The target is a TIGR02453 family protein from Agrococcus.

Target sequence: MPFDGFSPESFAFYADLEAHNERPWWLEHKHRYDEHVRAPFEALAEELEPVASAVKVYRPYRDVRFAHDKTPYKTRQGLFAQRAPGIGWFLNLDATGVSMGGGFFGDASFTKAYRAAVEAVAAGTELEGIVRELEAAGYELGGERVKTAPRGVDPAHPRIELLRYRFLTARRHLTPEQAGGPELLDALFDTVDDLQPLVQWAVENVAPKR

Starting antibody Fv, with heavy (HC) and light (LC) chains each numbered sequentially: VH: QVQLQESGPGLVKPSETLSLTCTVSGFPVSSASWHWVRQAPGKGLEWLGVINPFLETNYNTPFTSRLTISVDTSKNQFSLKLSSVTAADTAVYYCARQKRMALAHWGQGTLVTVSS VL: EIVLTQSPDFQSVTPKEKVTITCRASQSVGHQLHWYQQKPDQSPKLLIKHGVLLVSGIPSRFSGSGSGTDFTLTINSLEAEDAATYYCQQTMNSPQTFGQGTKLEIK

Structure prediction before any mutation:
Amino acid sequence: MPFDGFSPESFAFYADLEAHNERPWWLEHKHRYDEHVRAPFEALAEELEPVASAVKVYRPYRDVRFAHDKTPYKTRQGLFAQRAPGIGWFLNLDATGVSMGGGFFGDASFTKAYRAAVEAVAAGTELEGIVRELEAAGYELGGERVKTAPRGVDPAHPRIELLRYRFLTARRHLTPEQAGGPELLDALFDTVDDLQPLVQWAVENVAPKR
Amino acid sequence: QVQLQESGPGLVKPSETLSLTCTVSGFPVSSASWHWVRQAPGKGLEWLGVINPFLETNYNTPFTSRLTISVDTSKNQFSLKLSSVTAADTAVYYCARQKRMALAHWGQGTLVTVSS
Amino acid sequence: EIVLTQSPDFQSVTPKEKVTITCRASQSVGHQLHWYQQKPDQSPKLLIKHGVLLVSGIPSRFSGSGSGTDFTLTINSLEAEDAATYYCQQTMNSPQTFGQGTKLEIK
């Protein structure tokens, strides 16, 4: 089934879920998820097959075994178009709209490789240029940041702000109105193109050696 | 603003290698996917292949043994080599830039004639 | 390989008329289908991307519709400058493929 954009019902479902995040409500309303969220996301994932080695549509369930918040369902739907494990492009939908972007995330070995690359003059200076261009194009940086300098990193390092990230993404946001038609595909493929330098940098500098 | 220009010999002898270069202006060759497309006289468009920013290539099936697409970042160019040519390889050859999955920018095309 | 079949192969048309060109794919391509215009002795020019999206700078008389296997390019009020050959292209699967072309001539 081809992707035709997200309906207002996609966003309304998550607005309602935020107020009623419990299993009886979910089971009663799952047809809304299946029709207005899951099916469009699966269609969108098919459109992305030419871009990535794999495209994953994330499941809607939270793992609450060790969480304070015991609500069983995620309040957003995501997909990930993989260039390499943990590296690629993403799209997420929640009650407020759609966010899309790219970058990398992973475990401690990814963070270690990332920080080593940012500390190096050549790779670190390259990343600064990529980030500057993405921010000029209206993307916002994301990723988990440590509050202070990471252990073993000079707090006065010229790239200390980048070194505080554990992983790095860049993203932009579309309102429900902006996401409501097939023009979302154009925005998504534009984002894929814009994020190509960051994804390429991550493959070269962060990805495990093959 | 992005401009593409094909260059190379207009005449190639049968069994030899056809070699073309596309010079890219206004955009880094390393930052996009680049295509070659050809058109035999009076015929339709034929997709030959693509090279992506990771230097991975995909070639149209009939050309997998004869076609090489490569990039030279120092000259901001990408190239096509087609070995063992015959008269059937006579065509106008276009280079093109992929944007948002479509071929948004095209060179002017260059005619290559395969003849004795 | 995905085969794209255009219809008609050729059409002689009168200015101001509505013209419809179809492209049928041998299997679904989602929205990964694009339309190009090629005038004599010129390079192809991208008109429509993703089946339905008009490229910036292309006149609004051009429109695209369809998804999956059946696509249509429409020229709502033909102008003499629209005499050209039109191609569809799919980018869903490698190898990428073009339709055989539709030639429009002015009566």

Every structure and binding effect described here is a computational prediction, not a measurement.

Round 1 looks at HC F54V, and the prediction is sharply reduced binding. In CDR-H2, the phenylalanine lies against target R83, Q196, Q200 and V203, whereas valine reaches only Q200. Across the interface, LC H31 also loses its hydrogen bond to target D4. A short, branched side chain probably cannot cover the surface that the ring does, and the starting design stays.

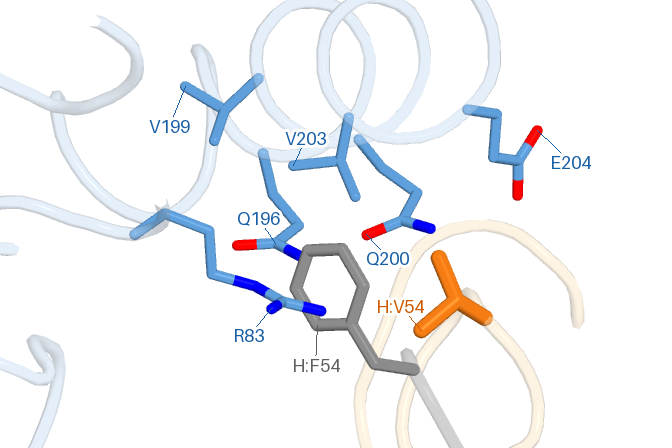
HC F54V, with the old side chain in gray, the new one in orange, and target residues including R83, Q196, Q200 and V203 in blue. Dashes in these pictures mark polar contacts in a single prediction; the text counts only contacts that most of the models share.

In round 2, the binder with HC R100Y/M101F should bind the target far less avidly than the starting design. In CDR-H3, R100 forms salt bridges with target D186 and D190, rests against F189 and makes a backbone hydrogen bond to D193. HC M101 touches target P50 and F189. Neither new ring can be placed reliably, so their contacts are unknown. Removing a positive charge from beside the aspartates is a plausible cause, but the effects of the two substitutions cannot be separated. Both are dropped.

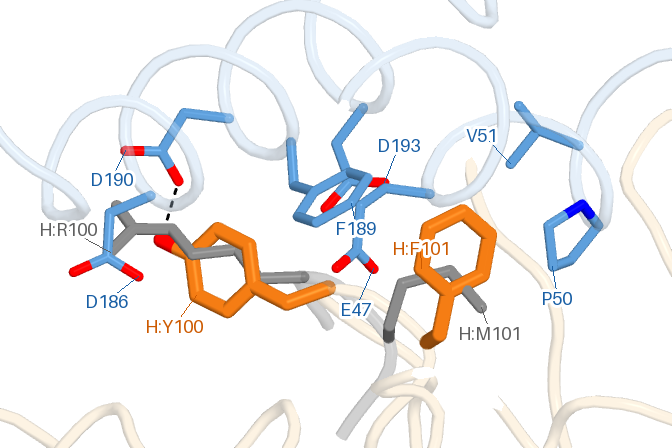
HC R100Y/M101F, shown with target P50, D186, F189, D190 and D193.

For binding to the target, LC V29I/G30L in round 3 is predicted to be about neutral. In CDR-L1, position 29 gives up a marginal contact with target E47. Leucine at LC 30 lies against target M1, P2, E46 and E47, where glycine only grazes the surface. LC H31 now leans on target E47 but loses its hydrogen bond to D4, so gains and losses may cancel. The pair is not kept.

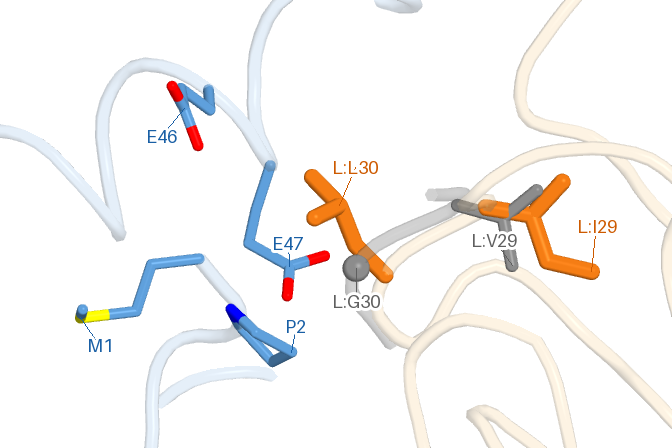
LC V29I/G30L, shown with target M1, P2, E46 and E47.

Round 4 tests LC G30I, which is predicted to reduce binding. Isoleucine meets target E46 and E47, and its neighbors gain some packing. However, LC H31 loses its hydrogen bonds to target D4 and E47, and LC Q32 loses its own to target E47. Isoleucine branches closer to the backbone than leucine does, which may push the loop away from its polar partners. Glycine stays.

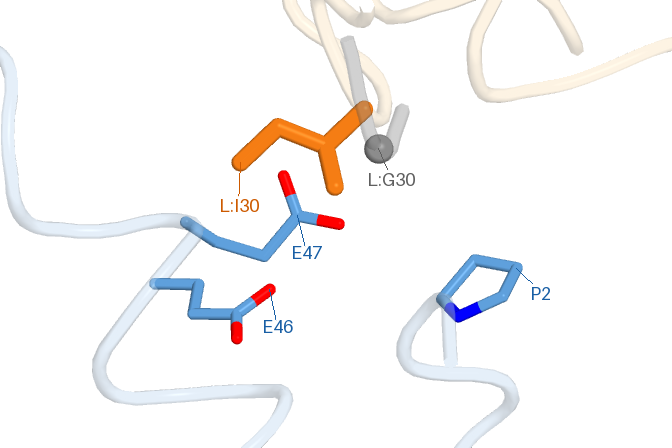
LC G30I, shown with target P2, E46 and E47.

In round 5, the binder with LC N93K should bind more avidly than the starting design. The asparagine in CDR-L3 has no stable contact with the target, while lysine forms a salt bridge with target E49. Its length and positive charge appear to bring an unused carboxylate within reach. This becomes the best design so far.

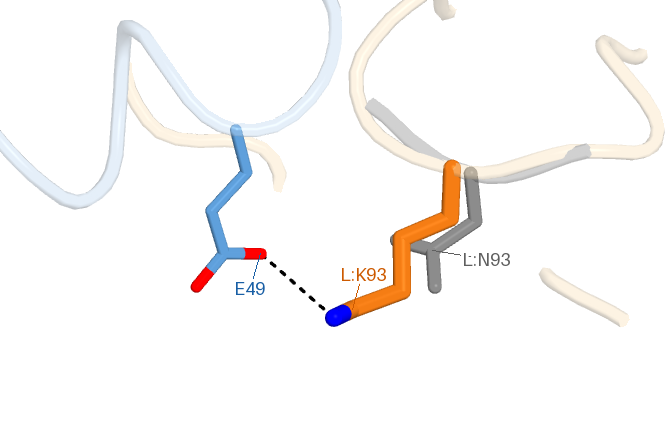
LC N93K, shown with target E49.

Round 6 combines HC P53E with LC K93N, a pairing predicted to be strongly detrimental to binding. Restoring the asparagine removes the salt bridge to target E49. In CDR-H2, glutamate keeps proline's contact with target Q196 and adds a backbone hydrogen bond to Q200, so the contacts do not explain the size of the drop. Losing proline's rigidity or adding negative charge near an acidic surface may contribute. Neither substitution is kept.

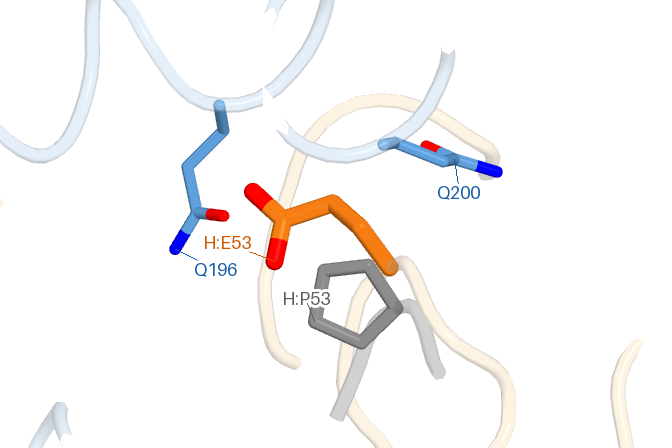
HC P53E, shown with target Q196 and Q200.

Round 7 looks at HC F54Y, and the prediction is essentially unchanged binding. Tyrosine still lies against target R83 and Q200, though it lets go of Q196 and V203. Set beside the valine result, this suggests that an aromatic ring matters more than its exact contacts. Phenylalanine stays.

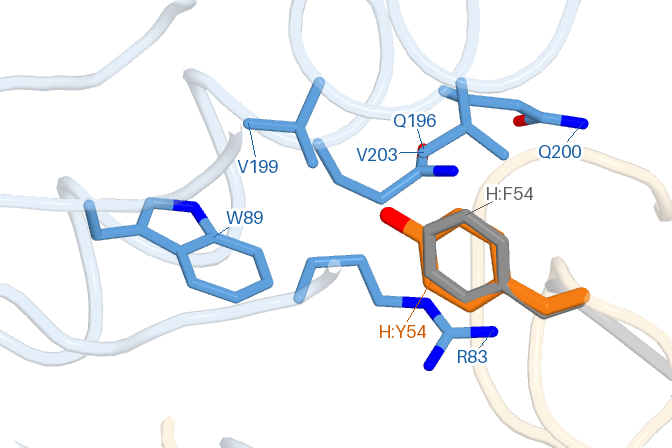
HC F54Y, shown with target R83, Q196, Q200 and V203.

In round 8, the binder with LC H31R should bind more avidly than the best design so far. In CDR-L1, histidine's hydrogen bond to target D4 becomes a salt bridge. Arginine keeps the backbone hydrogen bond to target E47 and rests against E47 and L185, although contacts with P2 and F3 and the side-chain hydrogen bond to E47 drop out. HC P53 also gains a backbone hydrogen bond to target Q200. A full positive charge probably suits this acidic patch better than a mostly neutral histidine, and the substitution is carried forward.

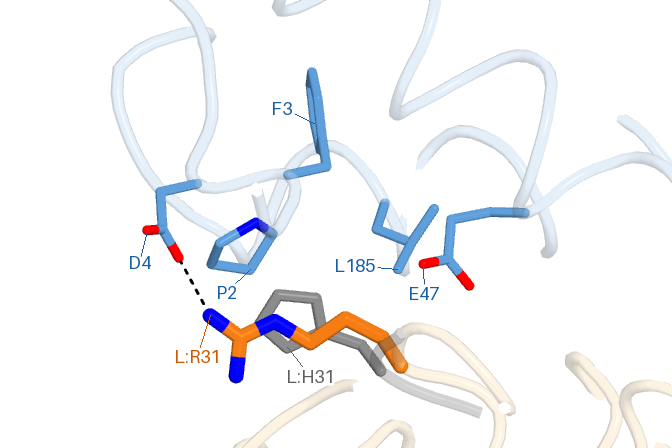
LC H31R, shown with target P2, F3, D4, E47 and L185.

For binding, LC T91N in round 9 is computed to be about neutral. Either side chain in this CDR-L3 position only brushes target P50, so little seems to be at stake. Elsewhere, HC M101 picks up target V51 and LC H50 forms a hydrogen bond to target D186, without evident benefit. Threonine stays.

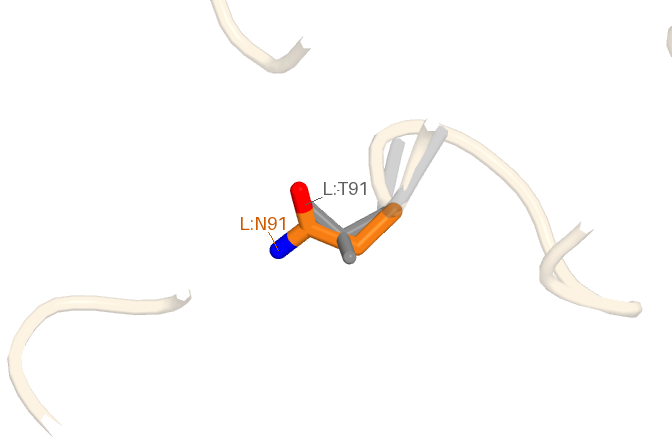
LC T91N, with no target residue near enough to be drawn.

Round 10 tries HC F54Y again, now alongside LC R31, and predicted binding is about the same. This time tyrosine keeps the ring's contacts with target R83, Q200 and V203, and adds packing and a hydrogen bond with Q196. The new bond may only repay the cost of taking the hydroxyl out of water. The substitution is not kept.

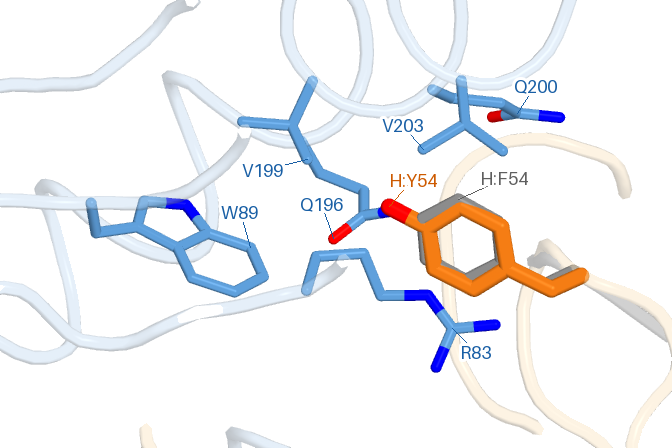
HC F54Y, shown with target R83, W89, Q196, V199, Q200 and V203.

In round 11, the binder with HC S31R and LC G30A should bind more avidly than the best design so far. In CDR-H1, serine hardly reaches target Q196, whereas arginine forms a salt bridge with E133 and lies against P197. Alanine at LC 30 sets its methyl group against target E46. Meanwhile, LC K93 loses its salt bridge to target E49, which LC M92 now touches. The new charge pair and the modest added packing may both help, but neither is tested alone. Both substitutions are carried forward.

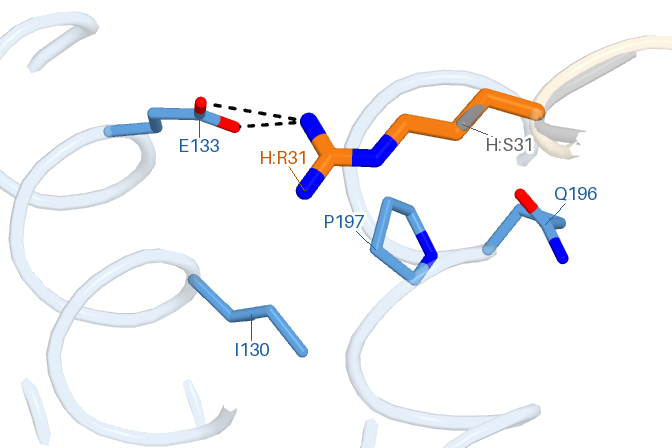
HC S31R, shown with target I130, E133, Q196 and P197.

HC F54W, in round 12, is expected to be roughly neutral for binding. Tryptophan keeps target R83 and Q200, reaches W89 and Q196, and gives up V203. The site seems to accept a larger ring without rewarding it, so phenylalanine stays.

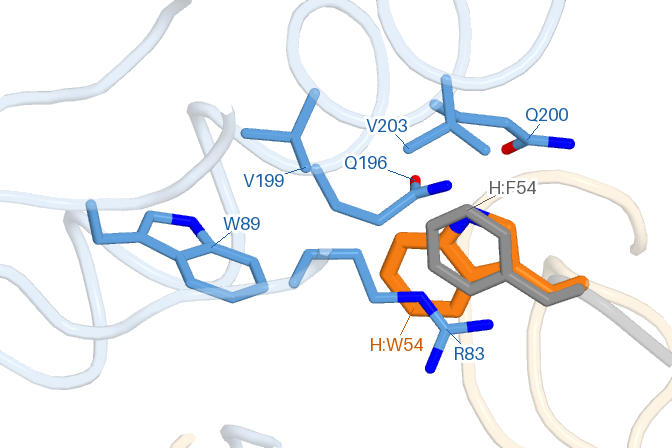
HC F54W, shown with target R83, W89, Q196, Q200 and V203.

Round 13 examines HC R31M/E56Q, and the prediction is reduced binding. Methionine still touches target P197 but cannot form the salt bridge to E133. In CDR-H2, glutamine replaces the salt bridge to target R83 with a hydrogen bond. Both side chains stay in contact while losing their charge, which suggests that charge matters at one or both sites. The pair is dropped.

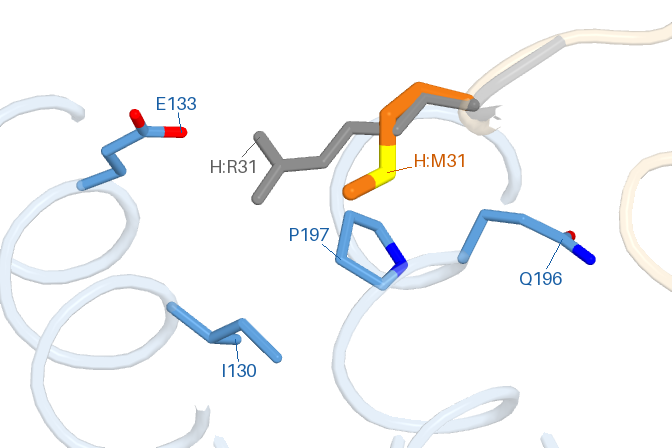
HC R31M, shown with target I130, E133, Q196 and P197.

In round 14, the binder with HC E56Y and LC L53I should bind less avidly than the best design so far. Tyrosine loses the salt bridge to target R83 and scarcely reaches that residue. In CDR-L2, isoleucine keeps target E183 and D186 but loses P182. As in round 13, the decline accompanies the removal of HC E56, though a second substitution again clouds the cause. Neither is kept.

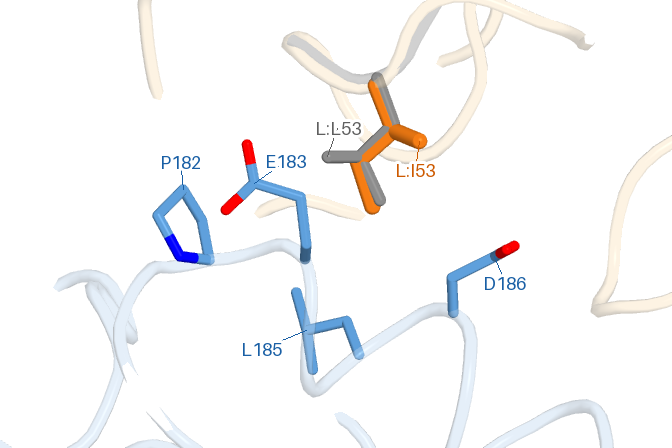
LC L53I, shown with target P182, E183, L185 and D186.

The best design overall comes from round 11 and carries HC S31R and LC G30A/H31R/N93K. It is predicted to bind far better than the starting design, and its interface is modelled with confidence.

Final sequence: VH: QVQLQESGPGLVKPSETLSLTCTVSGFPVSRASWHWVRQAPGKGLEWLGVINPFLETNYNTPFTSRLTISVDTSKNQFSLKLSSVTAADTAVYYCARQKRMALAHWGQGTLVTVSS VL: EIVLTQSPDFQSVTPKEKVTITCRASQSVARQLHWYQQKPDQSPKLLIKHGVLLVSGIPSRFSGSGSGTDFTLTINSLEAEDAATYYCQQTMKSPQTFGQGTKLEIK

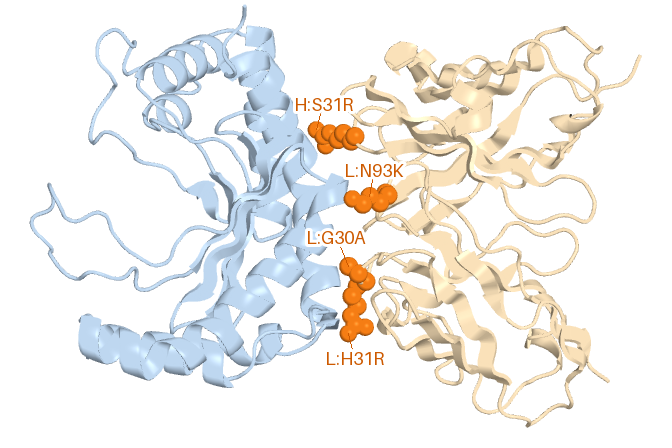
The whole final complex, with the target in pale blue, the binder in pale orange and side chains that differ from the start as orange spheres.

Against this largely acidic, helical surface, the predictions favor long, positively charged side chains that reach carboxylates. HC R100 pairs with target D186 and D190, LC K49 with target D186, LC R31 with target D4, and HC R31 with target E133. Lysine is also favored at LC 93, although its salt bridge is absent from the final model. The basic target R83 appears to prefer an acidic partner, supplied by HC E56.

For packing, the predictions favor an aromatic ring at HC 54, where phenylalanine, tyrosine and tryptophan do about equally well. HC M101 covers target P50 and F189, with LC Q32, H50 and M92 sharing that patch, and a small alanine fits at LC 30. They disfavor valine at HC 54 and isoleucine at LC 30. With less certainty, because these substitutions come in pairs, they also argue against glutamate at HC 53, aromatic rings at HC 100 and 101, and trading the charged heavy-chain contacts for neutral ones.